Mutating a nanobody against L-dopachrome isomerase

This site on L-dopachrome isomerase from Schizopora paradoxa mixes greasy side chains with charged ones and exposed backbone, across loops and a helix. A nanobody has to cover the hydrophobic parts without stranding polar groups away from water. All structures and outcomes here come from computation, and none from the bench.

The target sequence: MPFIQLETNIKVEDSKTLVTKLSKLSSRLLGRPESLILVKYTHNEALCFDGTFEPAFCLQAASLGDFSPEKNPGLIAEYTAFLKENLPGADDKRGFVVFHDPGPDSIGFTGTTIAQLLKKAKEGSQ

The starting nanobody: DVQLQASGGGSVQAGGSLRLSCVASQNNIFALIAGWYRQVPGSQRERVALILFDTIIYAGSVEGRFTISRDNAKNSIYLQMNNLKPEDSAVYYCRAVFSGDYWGQGTQVTVSS

The two are predicted to dock like this:
């Protein structure tokens, strides 16, 4: 259930191509099909890092069970490389990559929580 | 809409093996929650093996003998059943929970002494 949010003060002309590439990257990195991946790009001219408005970024990824101290350095390296390649003027010293696991009680799909879907599956009832 | 087709059941002697398959008519159906359940006539349907995201859970009675697997490229899940016992005899149903809650039609497994 990955939800990827990229916020940056860098304007990208073809933002649909950017999010399509980010969706495919996230599918490969996290081992989840794109049908479970939601990607958002936000251009925010007022994004400020180190008190300045020079090129900066924040990538936040929320997903269930995909993050750990062992995996995170490699994942962050991959996302950082993607941002440097696809955001004109991006500097890896002017942005954060942040991971969050919301837990199954704090994420919803099809009108209920993932925790309730798991409970239904474990009980074998419809 | 979405159809799940279960296959691979049959008759086998105790100690034998069978491999069940379930194919979905649409992509990604098994991506979230997938599993195998079984039912003996007159009893409630019981959980056998589940894939819950990246976690696998087995019923205690089958752990070490059964292995669930998923092949997203073939849009399929499998149940490898080894060292079969007469109490494993049942109709086996595959299930997927994704955009909806989908069940296969069932495949009969019969284990004779």

Numbering runs sequentially along each chain, without an antibody scheme. Each candidate mutates the template, meaning the best nanobody so far.

With R95P and S99E in CDR3, predicted binding is weaker than for the template. Binder R95 hydrogen-bonds to the backbone of target K120 and S125, while S99 only grazes target T110. Proline cannot donate those bonds, but the mutant has no reliable placement, and either mutation could be responsible.

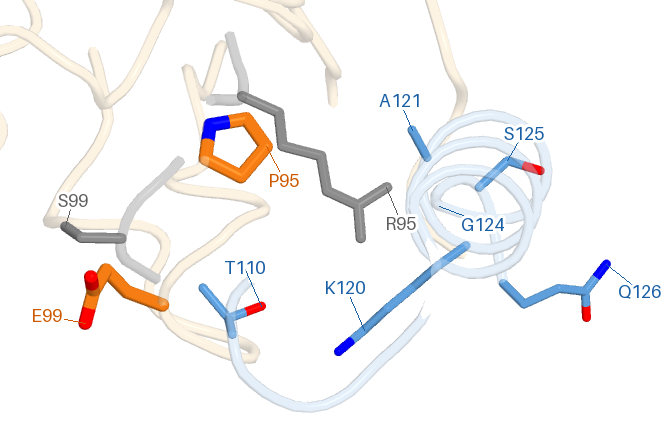
R95P and S99E near target T110, K120 and S125, with old side chains gray, new ones orange and target residues blue. These views use one predicted model apiece and draw its polar contacts as dashes; the discussion ignores those that don't recur across predictions.

The F53L, D54N candidate is predicted to associate more readily and becomes the template. In CDR2, phenylalanine touched target M1, L64, I114 and L118, whereas leucine keeps only L64. Asparagine turns a repulsion with target D66 into a hydrogen bond, which plausibly outweighs the lost packing.

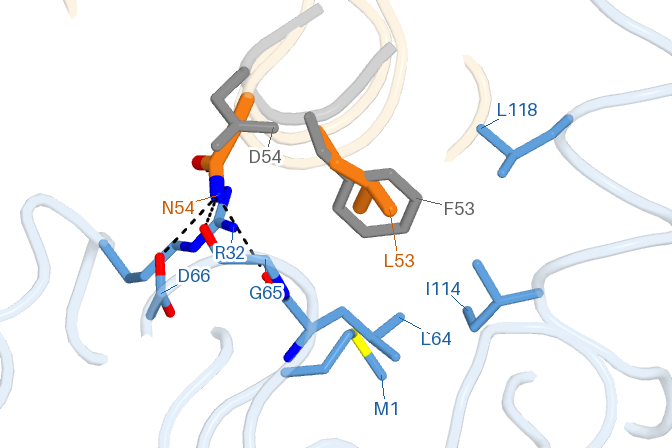
F53L and D54N with target M1, L64, D66 and L118.

On making N28Y and A31F in CDR1, modelled binding drops sharply. Binder N28 rests on target S35, and A31 on target P33 and L36. Two aromatic rings may crowd this loop, though no dependable structure shows it.

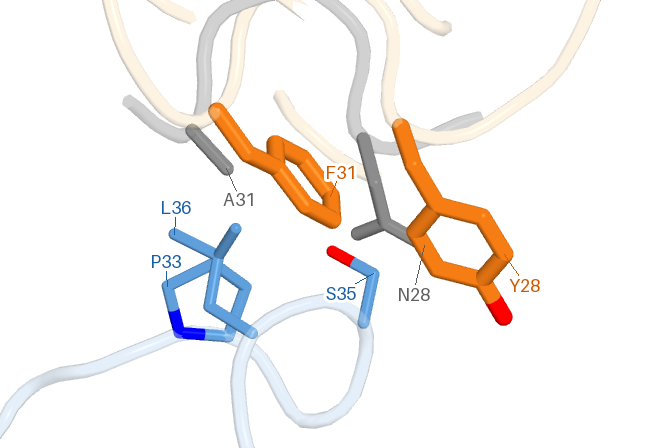
N28Y and A31F beside target P33, S35 and L36.

With A31D, predicted binding is stronger, and the mutation is kept. Aspartate still meets target P33 and trades contact with L36 for a hydrogen bond to S35, whose hydroxyl suits a carboxylate. Elsewhere, binder N54 gains a bond to the backbone of target G31, and binder L32 leaves target M1.

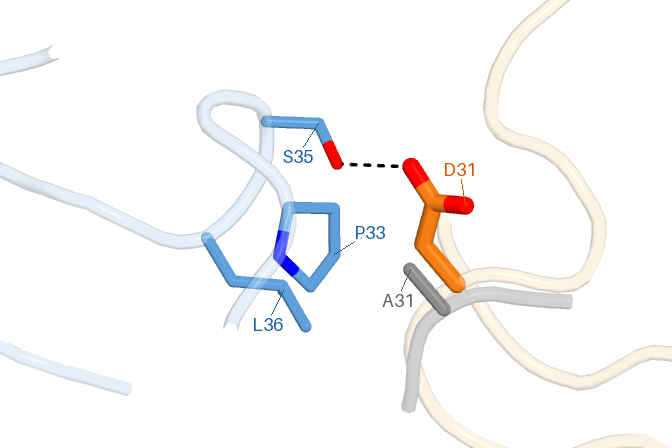
A31D beside target P33, S35 and L36.

The N28G, N54S candidate is expected to bind less readily. Glycine nearly loses contact with target S35. Serine hydrogen-bonds to target R32, but gives up asparagine's packing there and its bond to the target G31 backbone. Either loss could matter.

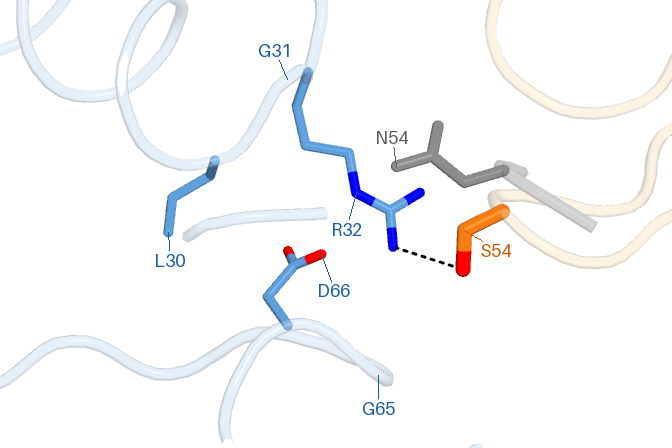
N54S with target G31, R32 and D66.

After L32R and I33V, computed binding falls steeply, with no trustworthy arrangement of the complex. In the template, these CDR1 residues cover hydrophobic surface: L32 on target L36 and F109, I33 on target L117, L118 and A121. Burying a charge while trimming its neighbour is probably costly.

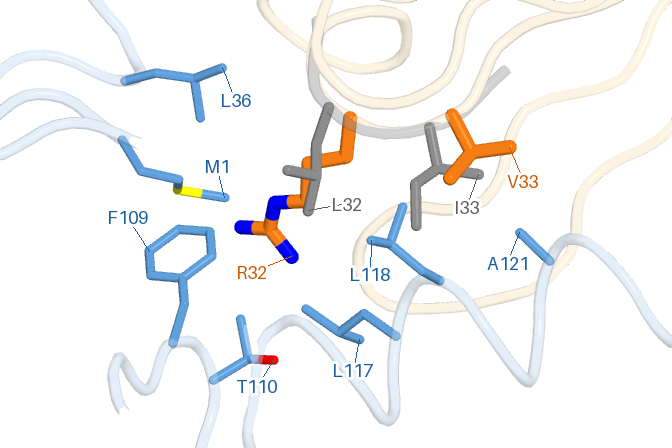
L32R and I33V with target L36, F109, L117 and L118.

With N54E, predicted binding is about the same, so the template stays. Glutamate merely brushes target G31, R32 and P33, losing asparagine's backbone bond and packing, and binder L53 leaves target L64. The contacts don't explain why this costs so little.

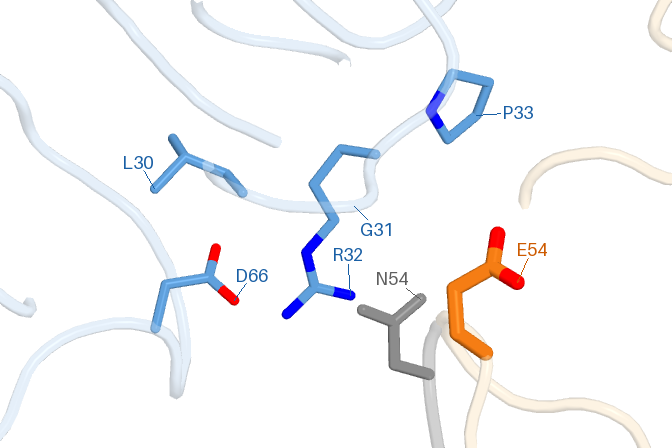
N54E near target G31, R32 and P33.

The I33Q candidate is predicted to associate far less readily and cannot be placed with confidence. Glutamine brings a polar amide where isoleucine lay against target L117, L118 and A121, which suggests that this helix face needs a hydrophobic partner.

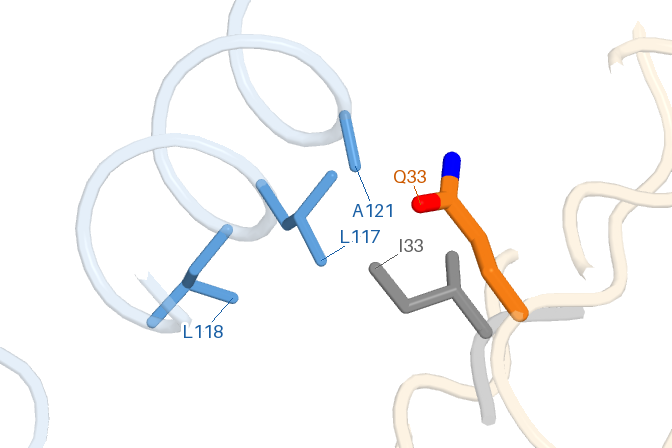
I33Q facing target L117, L118 and A121.

With N28D and D101N, modelled binding goes down. Position 28 still touches target S35, but neutralizing 101 in CDR3 removes a salt bridge to target K120, the likelier cause. Binder L53 also picks up target M1, N54 loses its packing against target R32, and binder R95 no longer sits near the charge of target K120.

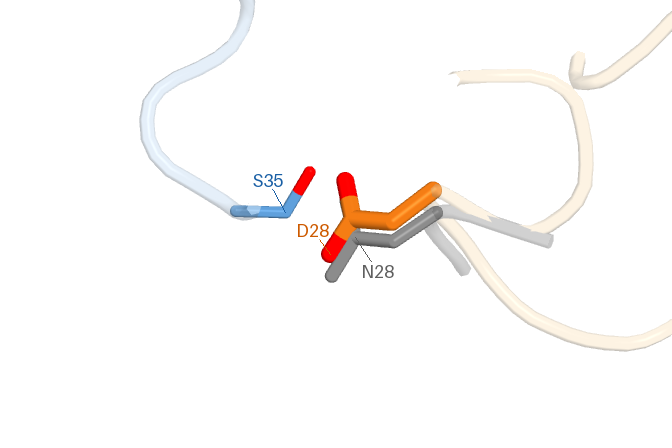
N28D beside target S35.

With R95E in place, predicted binding is much weaker. Binder R95 lies near the positive target K120, so reversing its charge looks attractive on paper, yet no convincing complex emerges. Arginine's ability to bond to target backbone, seen in the starting design, may matter more than the repulsion.

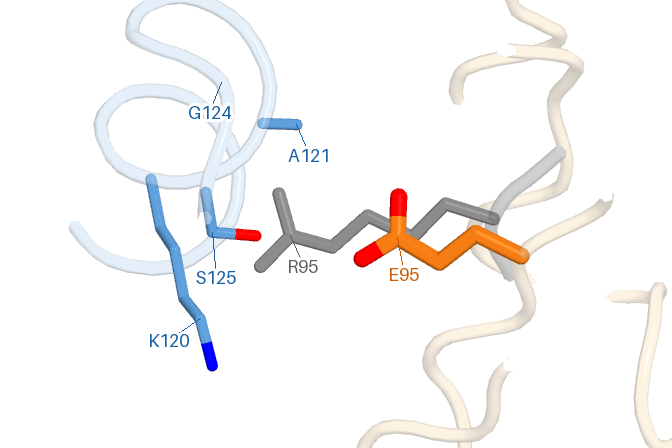
R95E near target K120, A121 and S125.

The V97I, F98Y candidate is expected to bind more readily, and both CDR3 mutations carry forward. Valine hardly reached target L117, whereas isoleucine, one carbon larger, settles against L117, K120 and A121. Tyrosine keeps phenylalanine's contacts with target L36 and F109. That points toward position 97, though the pair changed together.

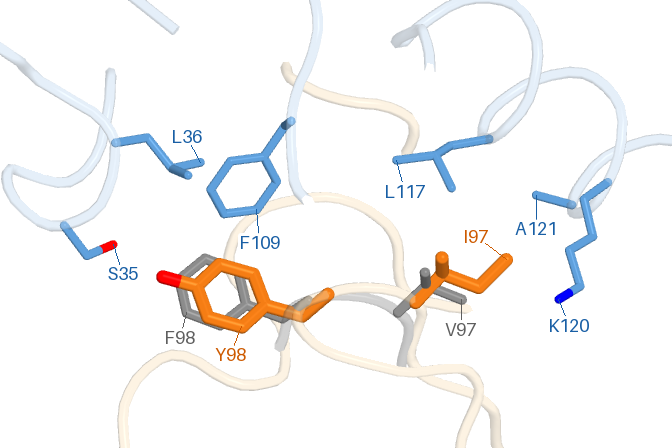
V97I and F98Y with target L36, F109, L117 and K120.

After N28L and L53Q, computed binding drops a long way. Leucine 28 still touches target S35. Glutamine leaves target L64 for M1 and R32, bonding to the M1 backbone. Binder L50 gains target A121, but I33 loses target L118 and framework R47 loses its bond to the target K122 backbone. The grip on the helix may be disturbed.

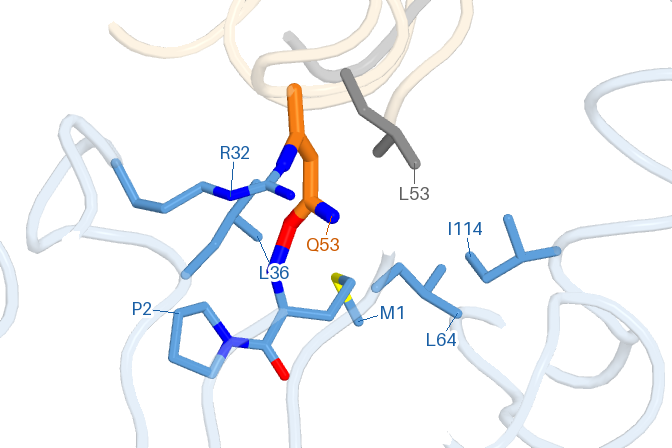
L53Q among target M1, R32 and L64.

With N54F and I97V, predicted binding is weaker. Phenylalanine lies against target R32, L64 and G65 but sacrifices asparagine's backbone bond, which in this template goes to target L30. Valine again only skims target L117, consistent with that extra carbon being useful.

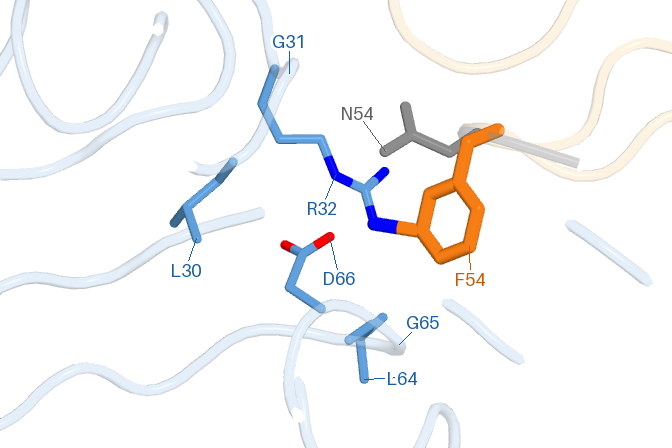
N54F with target L30, R32, L64 and G65.

The I33V, D101E candidate is modelled as associating less readily. Valine keeps target A121 but loses L117 and L118. Glutamate preserves the salt bridge to target K120 without aspartate's packing. Both changes thin the contact with the helix, which probably explains the decline.

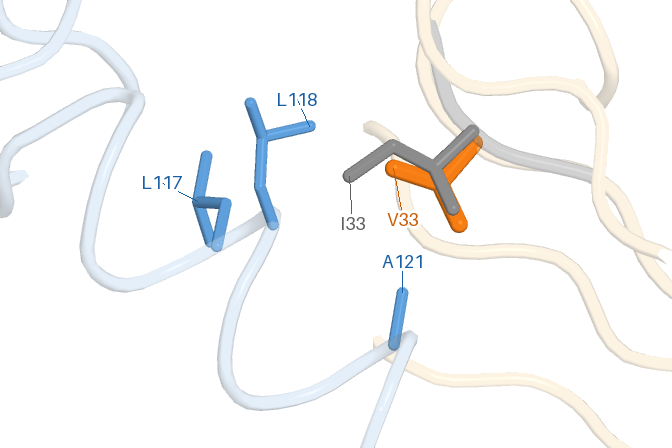
I33V facing target L117, L118 and A121.

On making L32I, predicted binding falls sharply. Both isomers touch target L36 and F109, so the contacts offer no explanation. Branching nearer the backbone might distort CDR1.

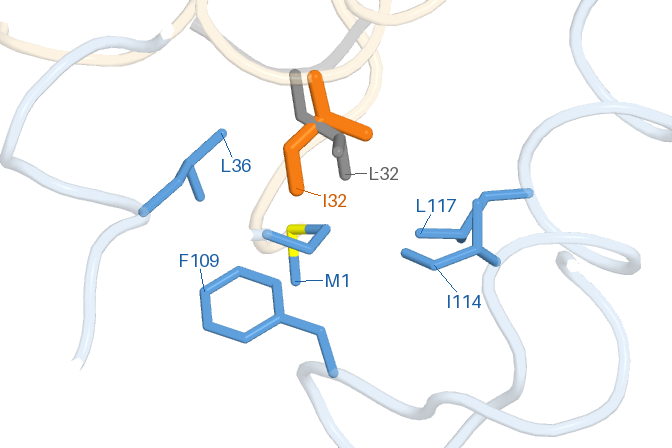
L32I with target M1, L36 and F109.

With D31E, computed binding is weaker. Glutamate retains the charge, the contact with target P33 and the bond to S35, but loses L36. The longer side chain seems to fit this loop less snugly.

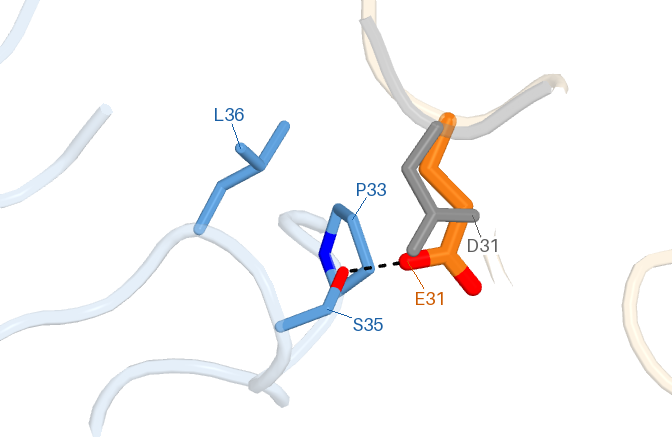
D31E beside target P33, S35 and L36.

The D31L candidate is predicted to bind far less readily. Leucine keeps only target P33, losing L36 and the bond to S35. Binder N28 and L32 also lose target S35 and L36 respectively, suggesting that aspartate helps position its neighbours.

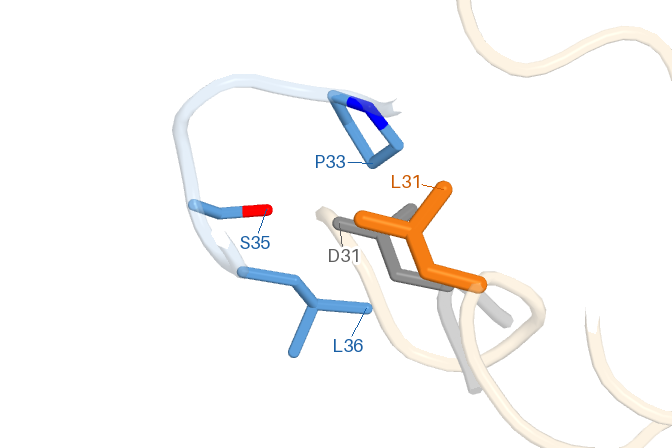
D31L beside target P33, S35 and L36.

After L53V and Y98L, modelled binding stays put, and so does the template. Valine loses target L64, while leucine 98 keeps target F109 but not L36. New contacts may compensate: binder L32 with target M1, binder I57 with target K122, and a bond from binder N54 to the target L64 backbone.

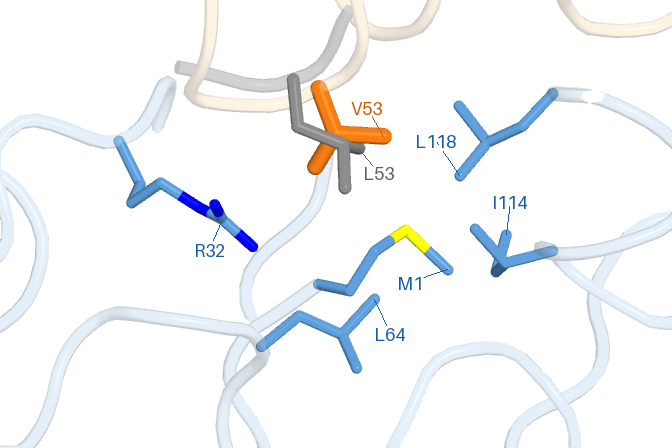
L53V among target M1, L64, I114 and L118.

The best design overall carries A31D, F53L, D54N, V97I and F98Y. It is predicted to bind far better than the start, with a confidently modelled interface.

Its sequence: DVQLQASGGGSVQAGGSLRLSCVASQNNIFDLIAGWYRQVPGSQRERVALILLNTIIYAGSVEGRFTISRDNAKNSIYLQMNNLKPEDSAVYYCRAIYSGDYWGQGTQVTVSS

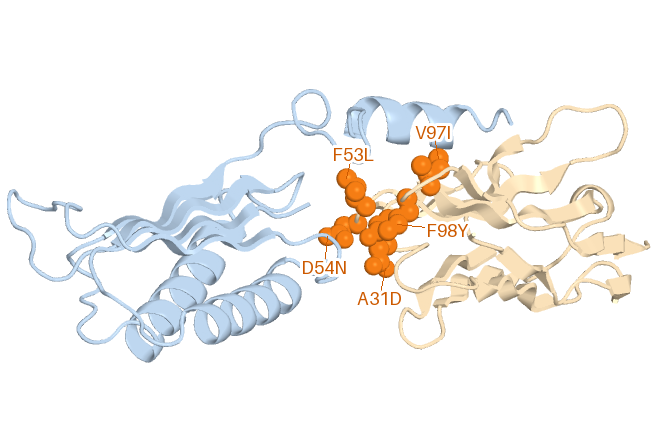
The final complex, target pale blue and binder pale orange, with side chains that differ from the start as orange spheres.

For this target, the predictions favor a closely fitted hydrophobic centre. Binder I33 and I97 cover the target helix around L117 and A121, while binder L32 and Y98 cover target L36 and F109. Shape matters at 32, where even isoleucine fares badly, whereas 53 and 98 tolerate smaller hydrophobic residues, at least together.

Around that centre, they favor short polar side chains: aspartate at 31 for target S35, asparagine at 54 for the target loop backbone (though glutamate does about as well), and probably aspartate at 101 for target K120. They also favor keeping arginine at 95 despite the nearby positive charge. Binder Y37, R47, L50 and L52 hold the end of the target helix but were never varied.

The changes they disfavor are glutamine at 33, a longer or greasy residue at 31, and charge reversal at 95. On the weaker evidence of paired mutations, they also argue against shortening 33 or 97, charging 32, making 53 polar and replacing binder N28.